Student: Which surface of the target, a PIN domain-containing protein from Micrococcales, does this antibody Fv cover?

The target sequence is: MILLDTHVALWLLHDPGRIGPSARRALESAATVYFSPISLVETSVKRMIGRIDVPDDLDRIFVEQGLVALPLTPEHAVGVERFTSLARHDPFDRVLLAQAAVERCQLATADRRLLDLDLDWVIDARS

The starting design is: VH: EVQLQESGTELVKPGASVKISCKASGYIDDDDDMHWVKQRPEQGLEWIGYIDIEHGDKKYNEKFKVKATLTADQSSSTAYMQLNSLTSEDSAVYFCKRSETEGGMSAYWGQGTTLTVSS VL: DIELTQSPSSLSASLGGKVTITCKASQDVFRLLGWYQHKPGKGPRLLIHYSSYLLPGIPSRFRGSGSGRDYSFSISNLEGGDIATYYCLQVRYGPTFGGGTKLEIK

Here is the predicted structure of the unmutated complex.
């Protein structure tokens, strides 16, 4: 089971070539590929301030592409504290990492800060 | 707002090489793929390849793998495309294109570089 | 290698009219198909992506639809500023453009 970070989920919609061949094979073989409501929050906030152009019905589009929503729970929310070295990192990415950790999913990301943690369940989306 | 500035129009002889530049300015501070597109009136638009300016990762359309060489200079946010062994078939307008840094659908395009290969 | 067959290759239409352009993919592109407008001397402009999603600032008289292998694009209430060449673009596989449709308005 693999959770996508926000950028990787968006790449599936309009820039899937940025996903590397190893990551693509992992996504294709996974029983379930998740997206998080926190990615919808991130994109909505960024769209409101003009930083990103995305559809306003991203949730429906993700489901149409075969992604499954991974609901955000209180355990996920407080789980951000498990990674103290990320205290000043982007809070959206911190929640995504916590969700994957709590749910024992792999996380697909291109974020170097997350990859540099050397967690074997955090996979490089460009690989 | 991101802006892409391409190098100017080039007139070159067959067999020579040319290096086209594309400088990004504005908000830039993330993983960036710079794409290159060839436009000829009778053949439309063709994707050449891309380069990640920060890390140097590249991918080419197989048709252009020998013809084109993509490089980048992260410190100046500039991507380069060198075209080798020029023929009249290489006469075209070449665009650079950048995907939005936040992963959105918008794209930013350069103004185009007109390359004319003539004897 | 995926092919996009775009039809027609050229169109002529009247101001205030409507035109429709089609794009057929050689295999399913899962709605990961967009439409570009290209005017001479300017960079291409993305109008629509994900088959039917209008980008911000694009007038609603531009429309896209389709799924699977079959996609269509229309412009209603044609204006002189719509004179351009239009391309479909699939991104499900390495990016591929359709052959283009040159629109003239009489």
């Amino acid at each position: 089971m693999i959770l996508l970070d926000t950028h990787v989920a968006l790449w599936l919609l309009h820039d899937p070539g940025r996903i590397g061949p190893s990551a693509r094979r992992a996504l294709e073989s996974a029983a379930t590929v998740y997206f998080s409501p926190i990615s919808l929050v991130e994109t909505s906030v960024k769209r409101m301030i003009g930083r990103i152009d995305v559809p306003d019905d991203l949730d429906r589009i993700f489901v149409e592409q075969g992604l499954v929503a991974l609901p955000l729970t209180p355990e996920h929310a407080v789980g951000v504290e498990r990674f103290t070295s990320l205290a000043r990192h982007d809070p959206f990415d911190r929640v995504l990492l916590a969700q994957a950790a709590v749910e024992r999913c792999q996380l697909a990301t291109a974020d170097r800060r997350l990859l540099d943690l050397d967690l074997d369940w955090v996979i490089d989306a460009r690989s | 707002e991101v802006q892409l500035q391409e190098s100017g129009t080039e007139l070159v002889k067959p067999g020579a090489s040319v290096k086209i530049s594309c400088k990004a300015s504005g908000y830039i501070d993330d993983d960036d793929d710079m794409h290159w597109v060839k436009q000829r009136p009778e053949q439309g638009l063709e994707w050449i390849g891309y380069i990640d300016i920060e890390h140097g990762d590249k991918k080419y359309n197989e048709k252009f793998k020998v013809k084109a060489t993509l490089t980048a200079d992260q410190s100046s946010s500039t991507a380069y495309m060198q075209l080798n062994s020029l023929t009249s078939e290489d006469s075209a307008v070449y665009f650079c294109k950048r995907s939005e840094t936040e992963g959105g659908m918008s794209a930013y395009w350069g103004q185009g570089t007109t390359l004319t290969v003539s004897s | 290698d995926i092919e996009l067959t775009q039809s027609p290759s050229s169109l002529s239409a009247s101001l205030g009219g409507k035109v429709t352009i089609t794009c057929k993919a050689s295999q399913d592109v899962f709605r990961l198909l967009g439409w570009y407008q290209h005017k001479p001397g300017k960079g291409p402009r993305l109008l629509i992506h994900y088959s039917s999603y209008l980008l911000p600032g694009i007038p609603s008289r531009f429309r896209g639809s389709g799924s699977g292998r079959d996609y269509s694009f229309s412009i209603s209430n044609l204006e002189g500023g719509d004179i351009a060449t239009y391309y479909c673009l699939q991104v499900r596989y390495g990016p591929t453009f359709g052959g283009g449709t040159k629109l003239e308005i009489k």

Tutor: It covers a helical patch around target His7, Leu13, His14 and Arg18, the loop from Arg51 to Pro55, and the helix bearing Ile61, Glu64 and Gln65. Target Lys46, Arg112 and Arg126 add positive charge. Numbering runs sequentially along each chain. All structures and outcomes here come from prediction, and nothing has been measured.

Student: With the starting design as the reference, what do heavy D33W/T101L and light L32F do?

Tutor: The variant is predicted to bind far more weakly. In the reference, heavy Asp33 forms salt bridges with target Arg18 and Arg126, heavy Thr101 grazes target His7, and light Leu32 rests on target Leu13. The variant cannot be placed reliably. Lost charge pairing and added bulk are both plausible causes.

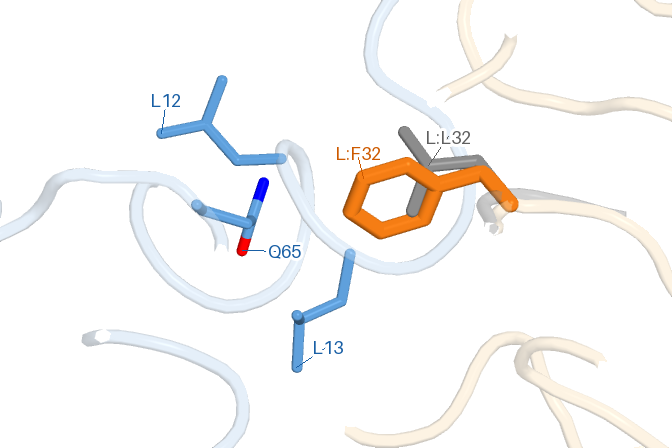
Light L32F near target Leu12, Leu13 and Gln65, with the old side chain gray, the new one orange and target residues blue. Here and below, any dashes link polar atoms that lie close in one sampled model; a bond that most other predictions lack is treated as absent in the text.

Student: What about heavy T101V/G103R/G104P?

Tutor: It underperforms in silico, and the binder shifts. Both glycines hydrogen-bond to target His14 through their backbones, and both bonds disappear. Heavy Val101 now leans on target His7 and heavy Pro104 on target His14. Heavy Arg103 bonds to the target Gly50 backbone but lies against target Arg51, so repulsion may add to the cost.

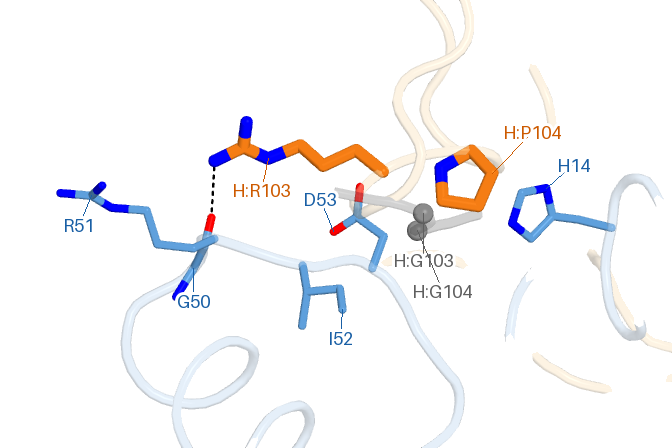
Heavy G103R/G104P near target His14, Gly50 and Arg51, with the old binder laid onto the new pose.

Student: And light R92Q alone?

Tutor: It is predicted to be severely damaging. Light Arg92, in CDR-L3, only brushes target Pro16, yet glutamine leaves no dependable binding geometry. The contacts do not explain the result.

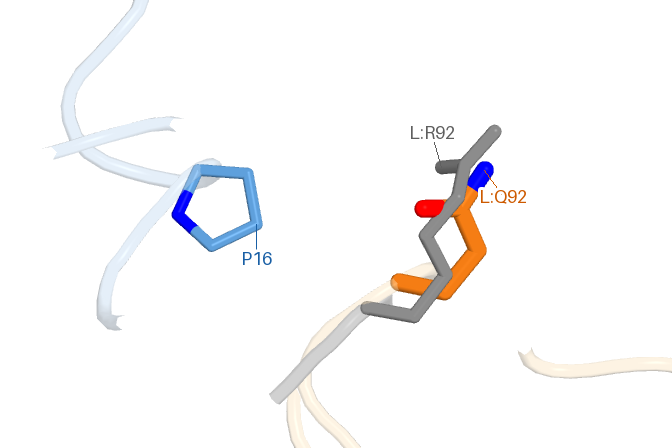
Light R92Q beside target Pro16.

Student: How does heavy G104N fare?

Tutor: It is expected to hurt. This CDR-H3 position trades its backbone bond to target His14 for glancing contact with target Arg51 to Asp53. Heavy Glu100 and Glu102 also stop packing against target Ile52, suggesting that a side chain here disturbs the surrounding loop.

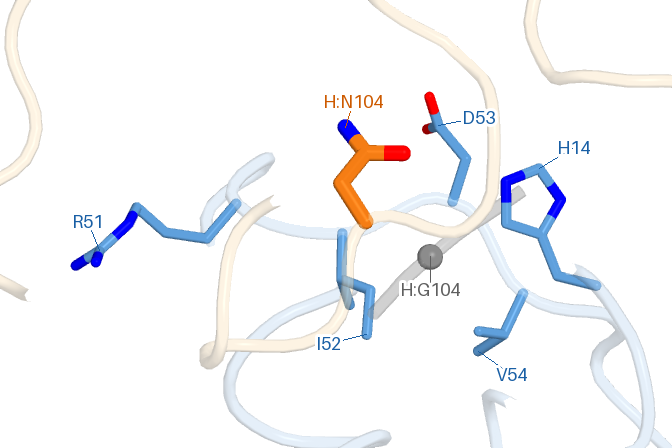
Heavy G104N near target His14, Arg51, Ile52 and Asp53.

Student: What happens with heavy D33Y/E100W and light H49Y?

Tutor: This is a much poorer predicted binder, with no trustworthy placement. Besides the salt bridges of heavy Asp33, it puts at risk the bonds from heavy Glu100 to the target backbone at Ile52 and Asp53, and from light framework His49 to the target Leu13 backbone. Large rings may not fit these sites, but no single mutation can be blamed.

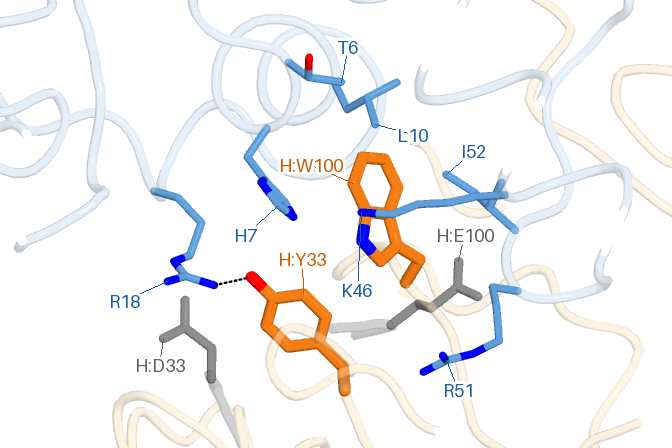
Heavy D33Y/E100W near target His7, Arg18, Arg51 and Ile52.

Student: And heavy G104A?

Tutor: It is predicted to bind much more weakly. Just a methyl group, added where glycine bonds to target His14, leaves the complex uncertain. The larger asparagine does less harm, so size alone is no explanation. The loop may rely on a backbone shape that glycine adopts most easily.

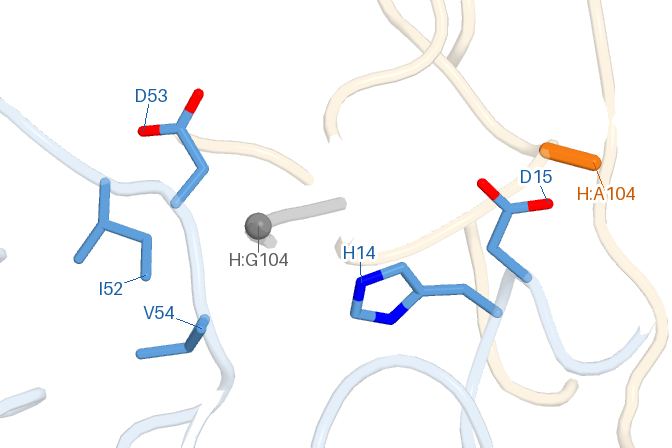
Heavy G104A laid onto the reference pose, near target His14, Asp15 and Asp53.

Student: What does light Y53N do?

Tutor: It makes a poorer predicted binder. In CDR-L2, the tyrosine lies against target Val54 and Pro55 and bonds to the Val54 backbone, whereas asparagine hardly reaches the surface. Light His49 also loses its hold on target Leu13 and His14. This nonpolar patch seems to prefer a broad ring.

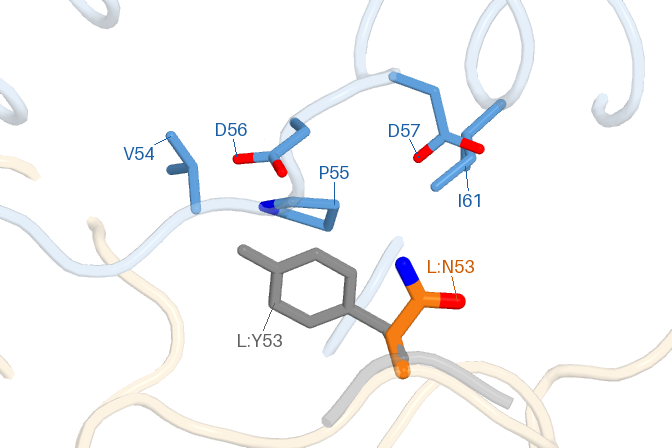
Light Y53N near target Val54, Pro55, Asp57 and Ile61.

Student: What comes of heavy D30E/E102P and light V91A?

Tutor: They are expected to hurt greatly, and no clear binding mode emerges. Heavy Asp30 scarcely meets target His7, but heavy Glu102 pairs with target Lys46 and Arg51 and bonds through its backbone to target His7. Light Val91 sits against target His14 and Pro16. Proline removes a charge and restricts the backbone, while alanine offers less packing, so either could matter.

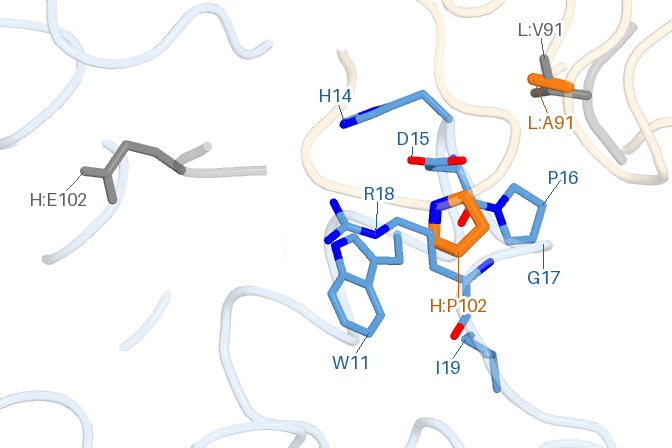
Heavy E102P and light V91A laid onto the reference pose, near target Trp11, His14 and Pro16.

Student: How about heavy E54N/G104I with light Y53T?

Tutor: The combination is predicted to be damaging, and the binder moves. Heavy position 54 has no lasting contact before or after. Heavy Ile104 only skims target His14 and Asp15, without glycine's bond, while light Thr53 keeps target Pro55 but loses Val54. Either loss could contribute.

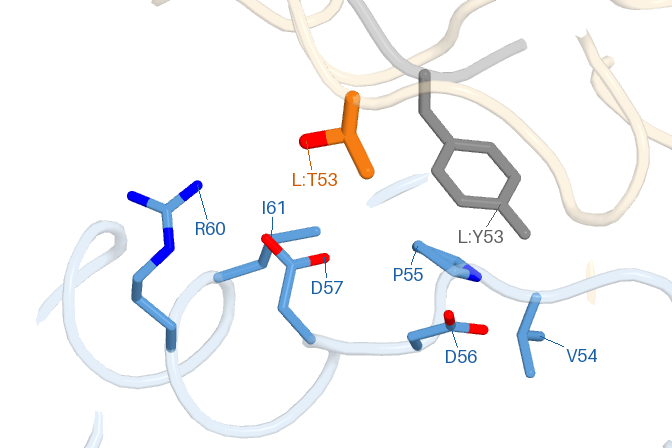
Light Y53T near target Val54 and Pro55.

Student: And heavy D33E/T101Y/E102Q?

Tutor: It underperforms badly in silico, leaving the new contacts uncertain. Heavy Glu33 lengthens the acid facing target Arg18 and Arg126, and heavy Tyr101 adds bulk near target His7. Heavy Gln102 cannot form salt bridges with target Lys46 and Arg51, a plausible cause that this variant does not isolate.

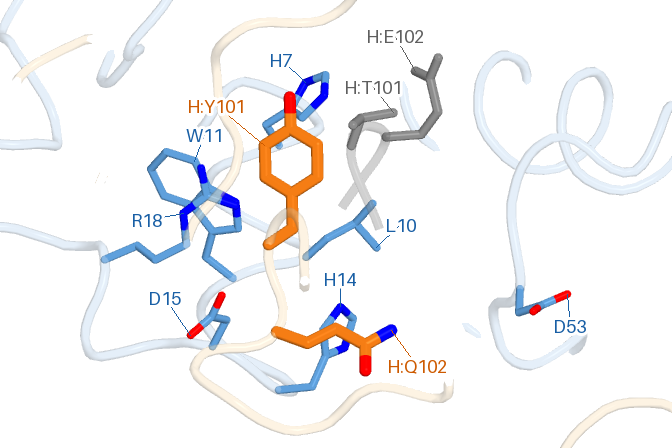
Heavy T101Y/E102Q laid onto the reference pose, near target His7, Trp11 and His14.

Student: What of heavy D52E with light Y50N/Y53A?

Tutor: They are predicted to be highly damaging, with no convincing fit. In the reference, heavy Asp52 pairs with target Arg126, and light Tyr50 covers target Ile61 while hydrogen-bonding to target Glu64 and Gln65. Removing that ring along with light Tyr53 probably strips away much of the light chain's packing.

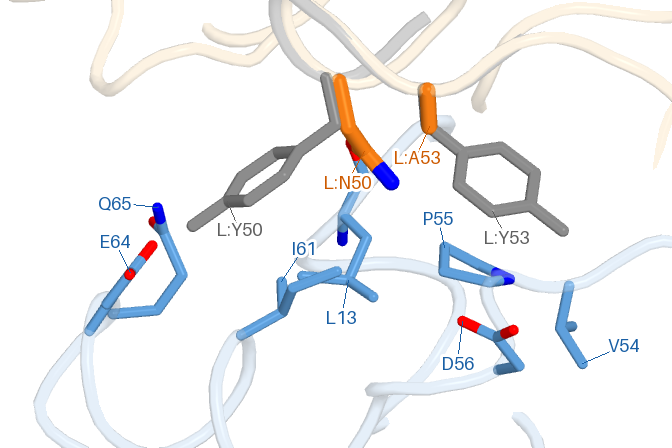
Light Y50N/Y53A laid onto the reference pose, near target Pro55, Ile61, Glu64 and Gln65.

Student: What does heavy E100D do?

Tutor: It is predicted to be tolerated, with no real gain, so the starting design remains the reference. The shorter acid loses the bonds to the target backbone at Ile52 and Asp53 and makes only faint contact. Those bonds therefore appear dispensable.

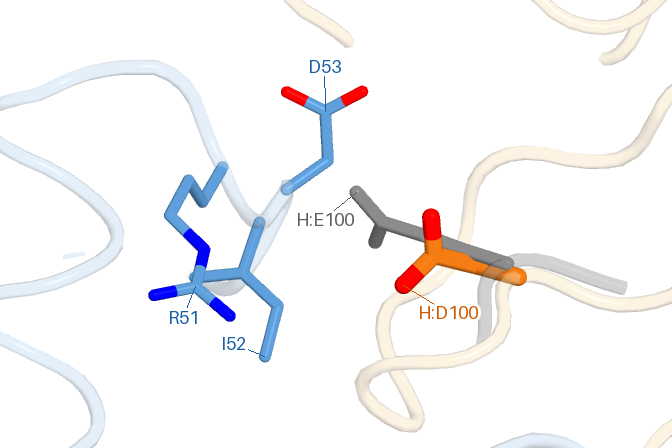
Heavy E100D near target Arg51, Ile52 and Asp53.

Student: And light Y53W?

Tutor: It is predicted to bind more tightly and becomes the reference. Tryptophan gives up the bond to the target Val54 backbone but spreads across target Asp53, Val54 and Pro55. Together with the asparagine result, this suggests that ring surface matters more here than the hydroxyl.

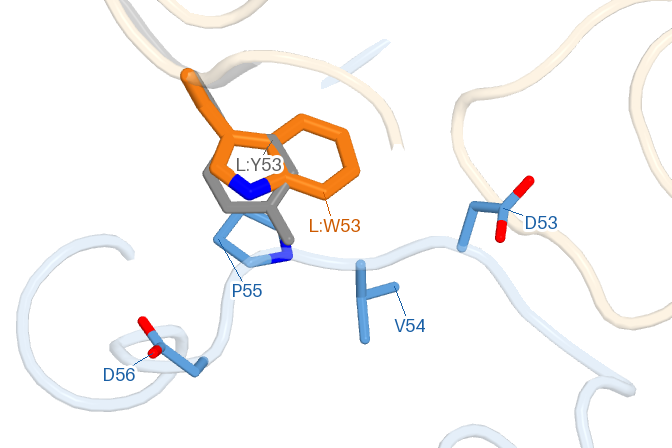
Light Y53W near target Asp53, Val54 and Pro55.

Student: How does heavy D31F/E100A/T101V compare with that?

Tutor: It outperforms the reference in silico and is carried forward. In CDR-H1, heavy position 31 exchanges a backbone bond to target Arg18 for packing against target His7, Trp11 and Ala110. Heavy Ala100 loses glutamate's contacts but also its like-charge encounter with target Asp53, and heavy Val101 stays marginal. Nonpolar burial and relief of repulsion may both contribute.

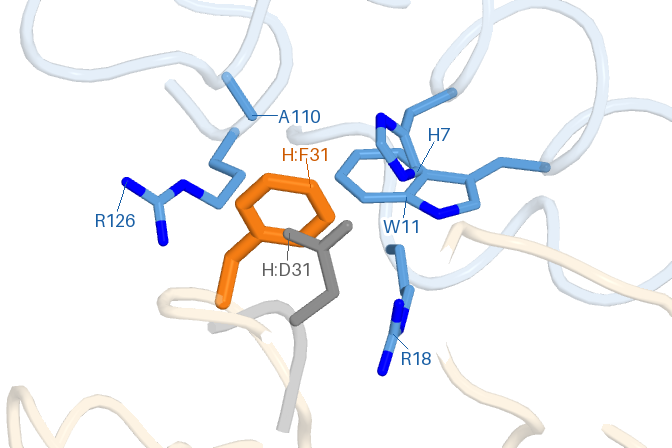
Heavy D31F near target His7, Trp11, Arg18 and Ala110.

Student: What about heavy D29Y/G103L and light W53Y?

Tutor: This variant is predicted to bind far more weakly and is dropped. Heavy position 29 makes only slight contact either way, while heavy Leu103 loses glycine's bond to target His14. Light Tyr53 now contacts target Pro55, Asp57 and Ile61, and heavy Glu102 loses its salt bridge to target Arg51. A disturbed CDR-H3 may compound the loss of tryptophan.

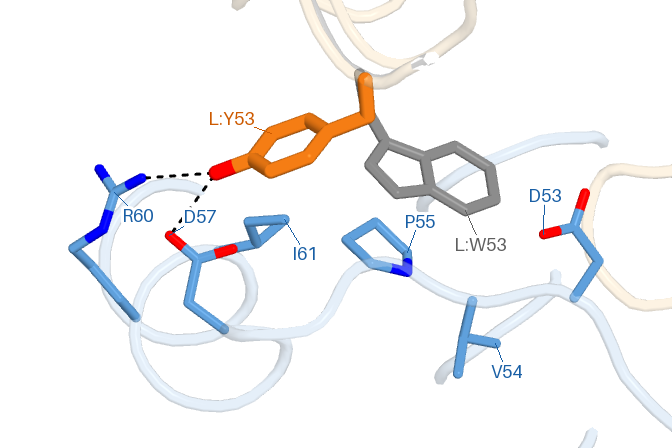
Light W53Y near target Pro55, Asp57 and Ile61.

Student: And light R31K/S52D/P95F?

Tutor: It is predicted to be advantageous and becomes the reference. Light Lys31 forms a salt bridge with target Glu64, which arginine only grazes in the previous reference, though the lysine also approaches positive target Arg60. Light Phe95 reaches target Asp15 where proline has no lasting contact, and light position 52 has none either way. The credit belongs to the set.

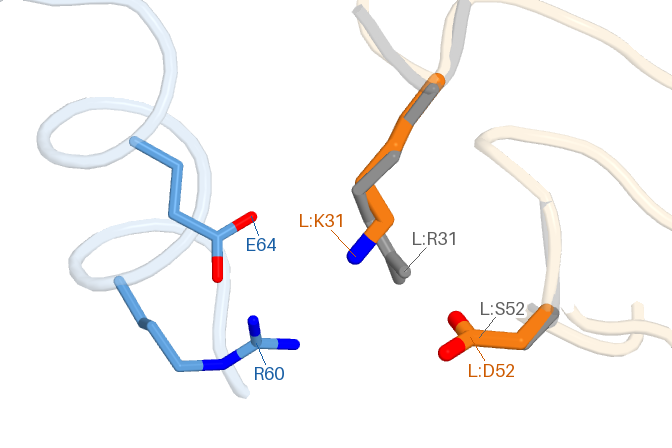
Light R31K/S52D near target Arg60 and Glu64.

Student: Which design is best overall?

Tutor: That one, a far better predicted binder than the start, carrying heavy D31F/E100A/T101V and light R31K/S52D/Y53W/P95F.

Its sequence is: VH: EVQLQESGTELVKPGASVKISCKASGYIDDFDDMHWVKQRPEQGLEWIGYIDIEHGDKKYNEKFKVKATLTADQSSSTAYMQLNSLTSEDSAVYFCKRSAVEGGMSAYWGQGTTLTVSS VL: DIELTQSPSSLSASLGGKVTITCKASQDVFKLLGWYQHKPGKGPRLLIHYSDWLLPGIPSRFRGSGSGRDYSFSISNLEGGDIATYYCLQVRYGFTFGGGTKLEIK

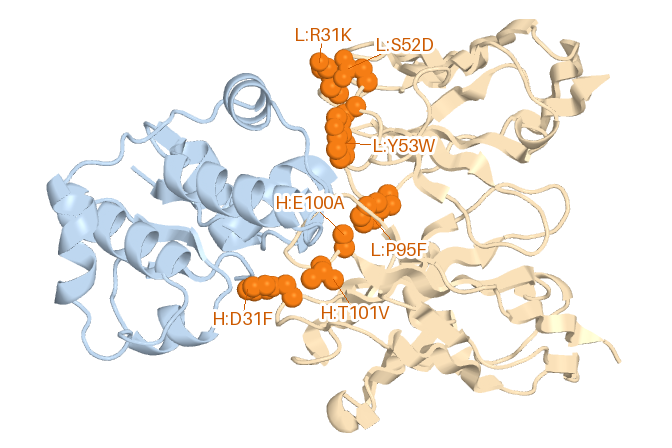
The final complex, with the target pale blue, the binder pale orange and side chains that differ from the start as orange spheres.

Student: So what does this target want from a binder?

Tutor: The predictions favor aromatic rings on its nonpolar patches: light Trp53 over target Val54 and Pro55, light Tyr50 on target Ile61, and heavy Phe31 by target His7 and Trp11. They also favor acids at heavy 33, 52 and 102, facing target Arg18, Arg126, Lys46 and Arg51, and a base at light 31 for target Glu64. Among these, only light Trp53 has its benefit isolated by a single mutation. Heavy 100 can be small and neutral.

They disfavor replacing heavy Gly104 and, less certainly, Gly103, shrinking light 53, or exchanging light Arg92 for glutamine, however slight its contact looks.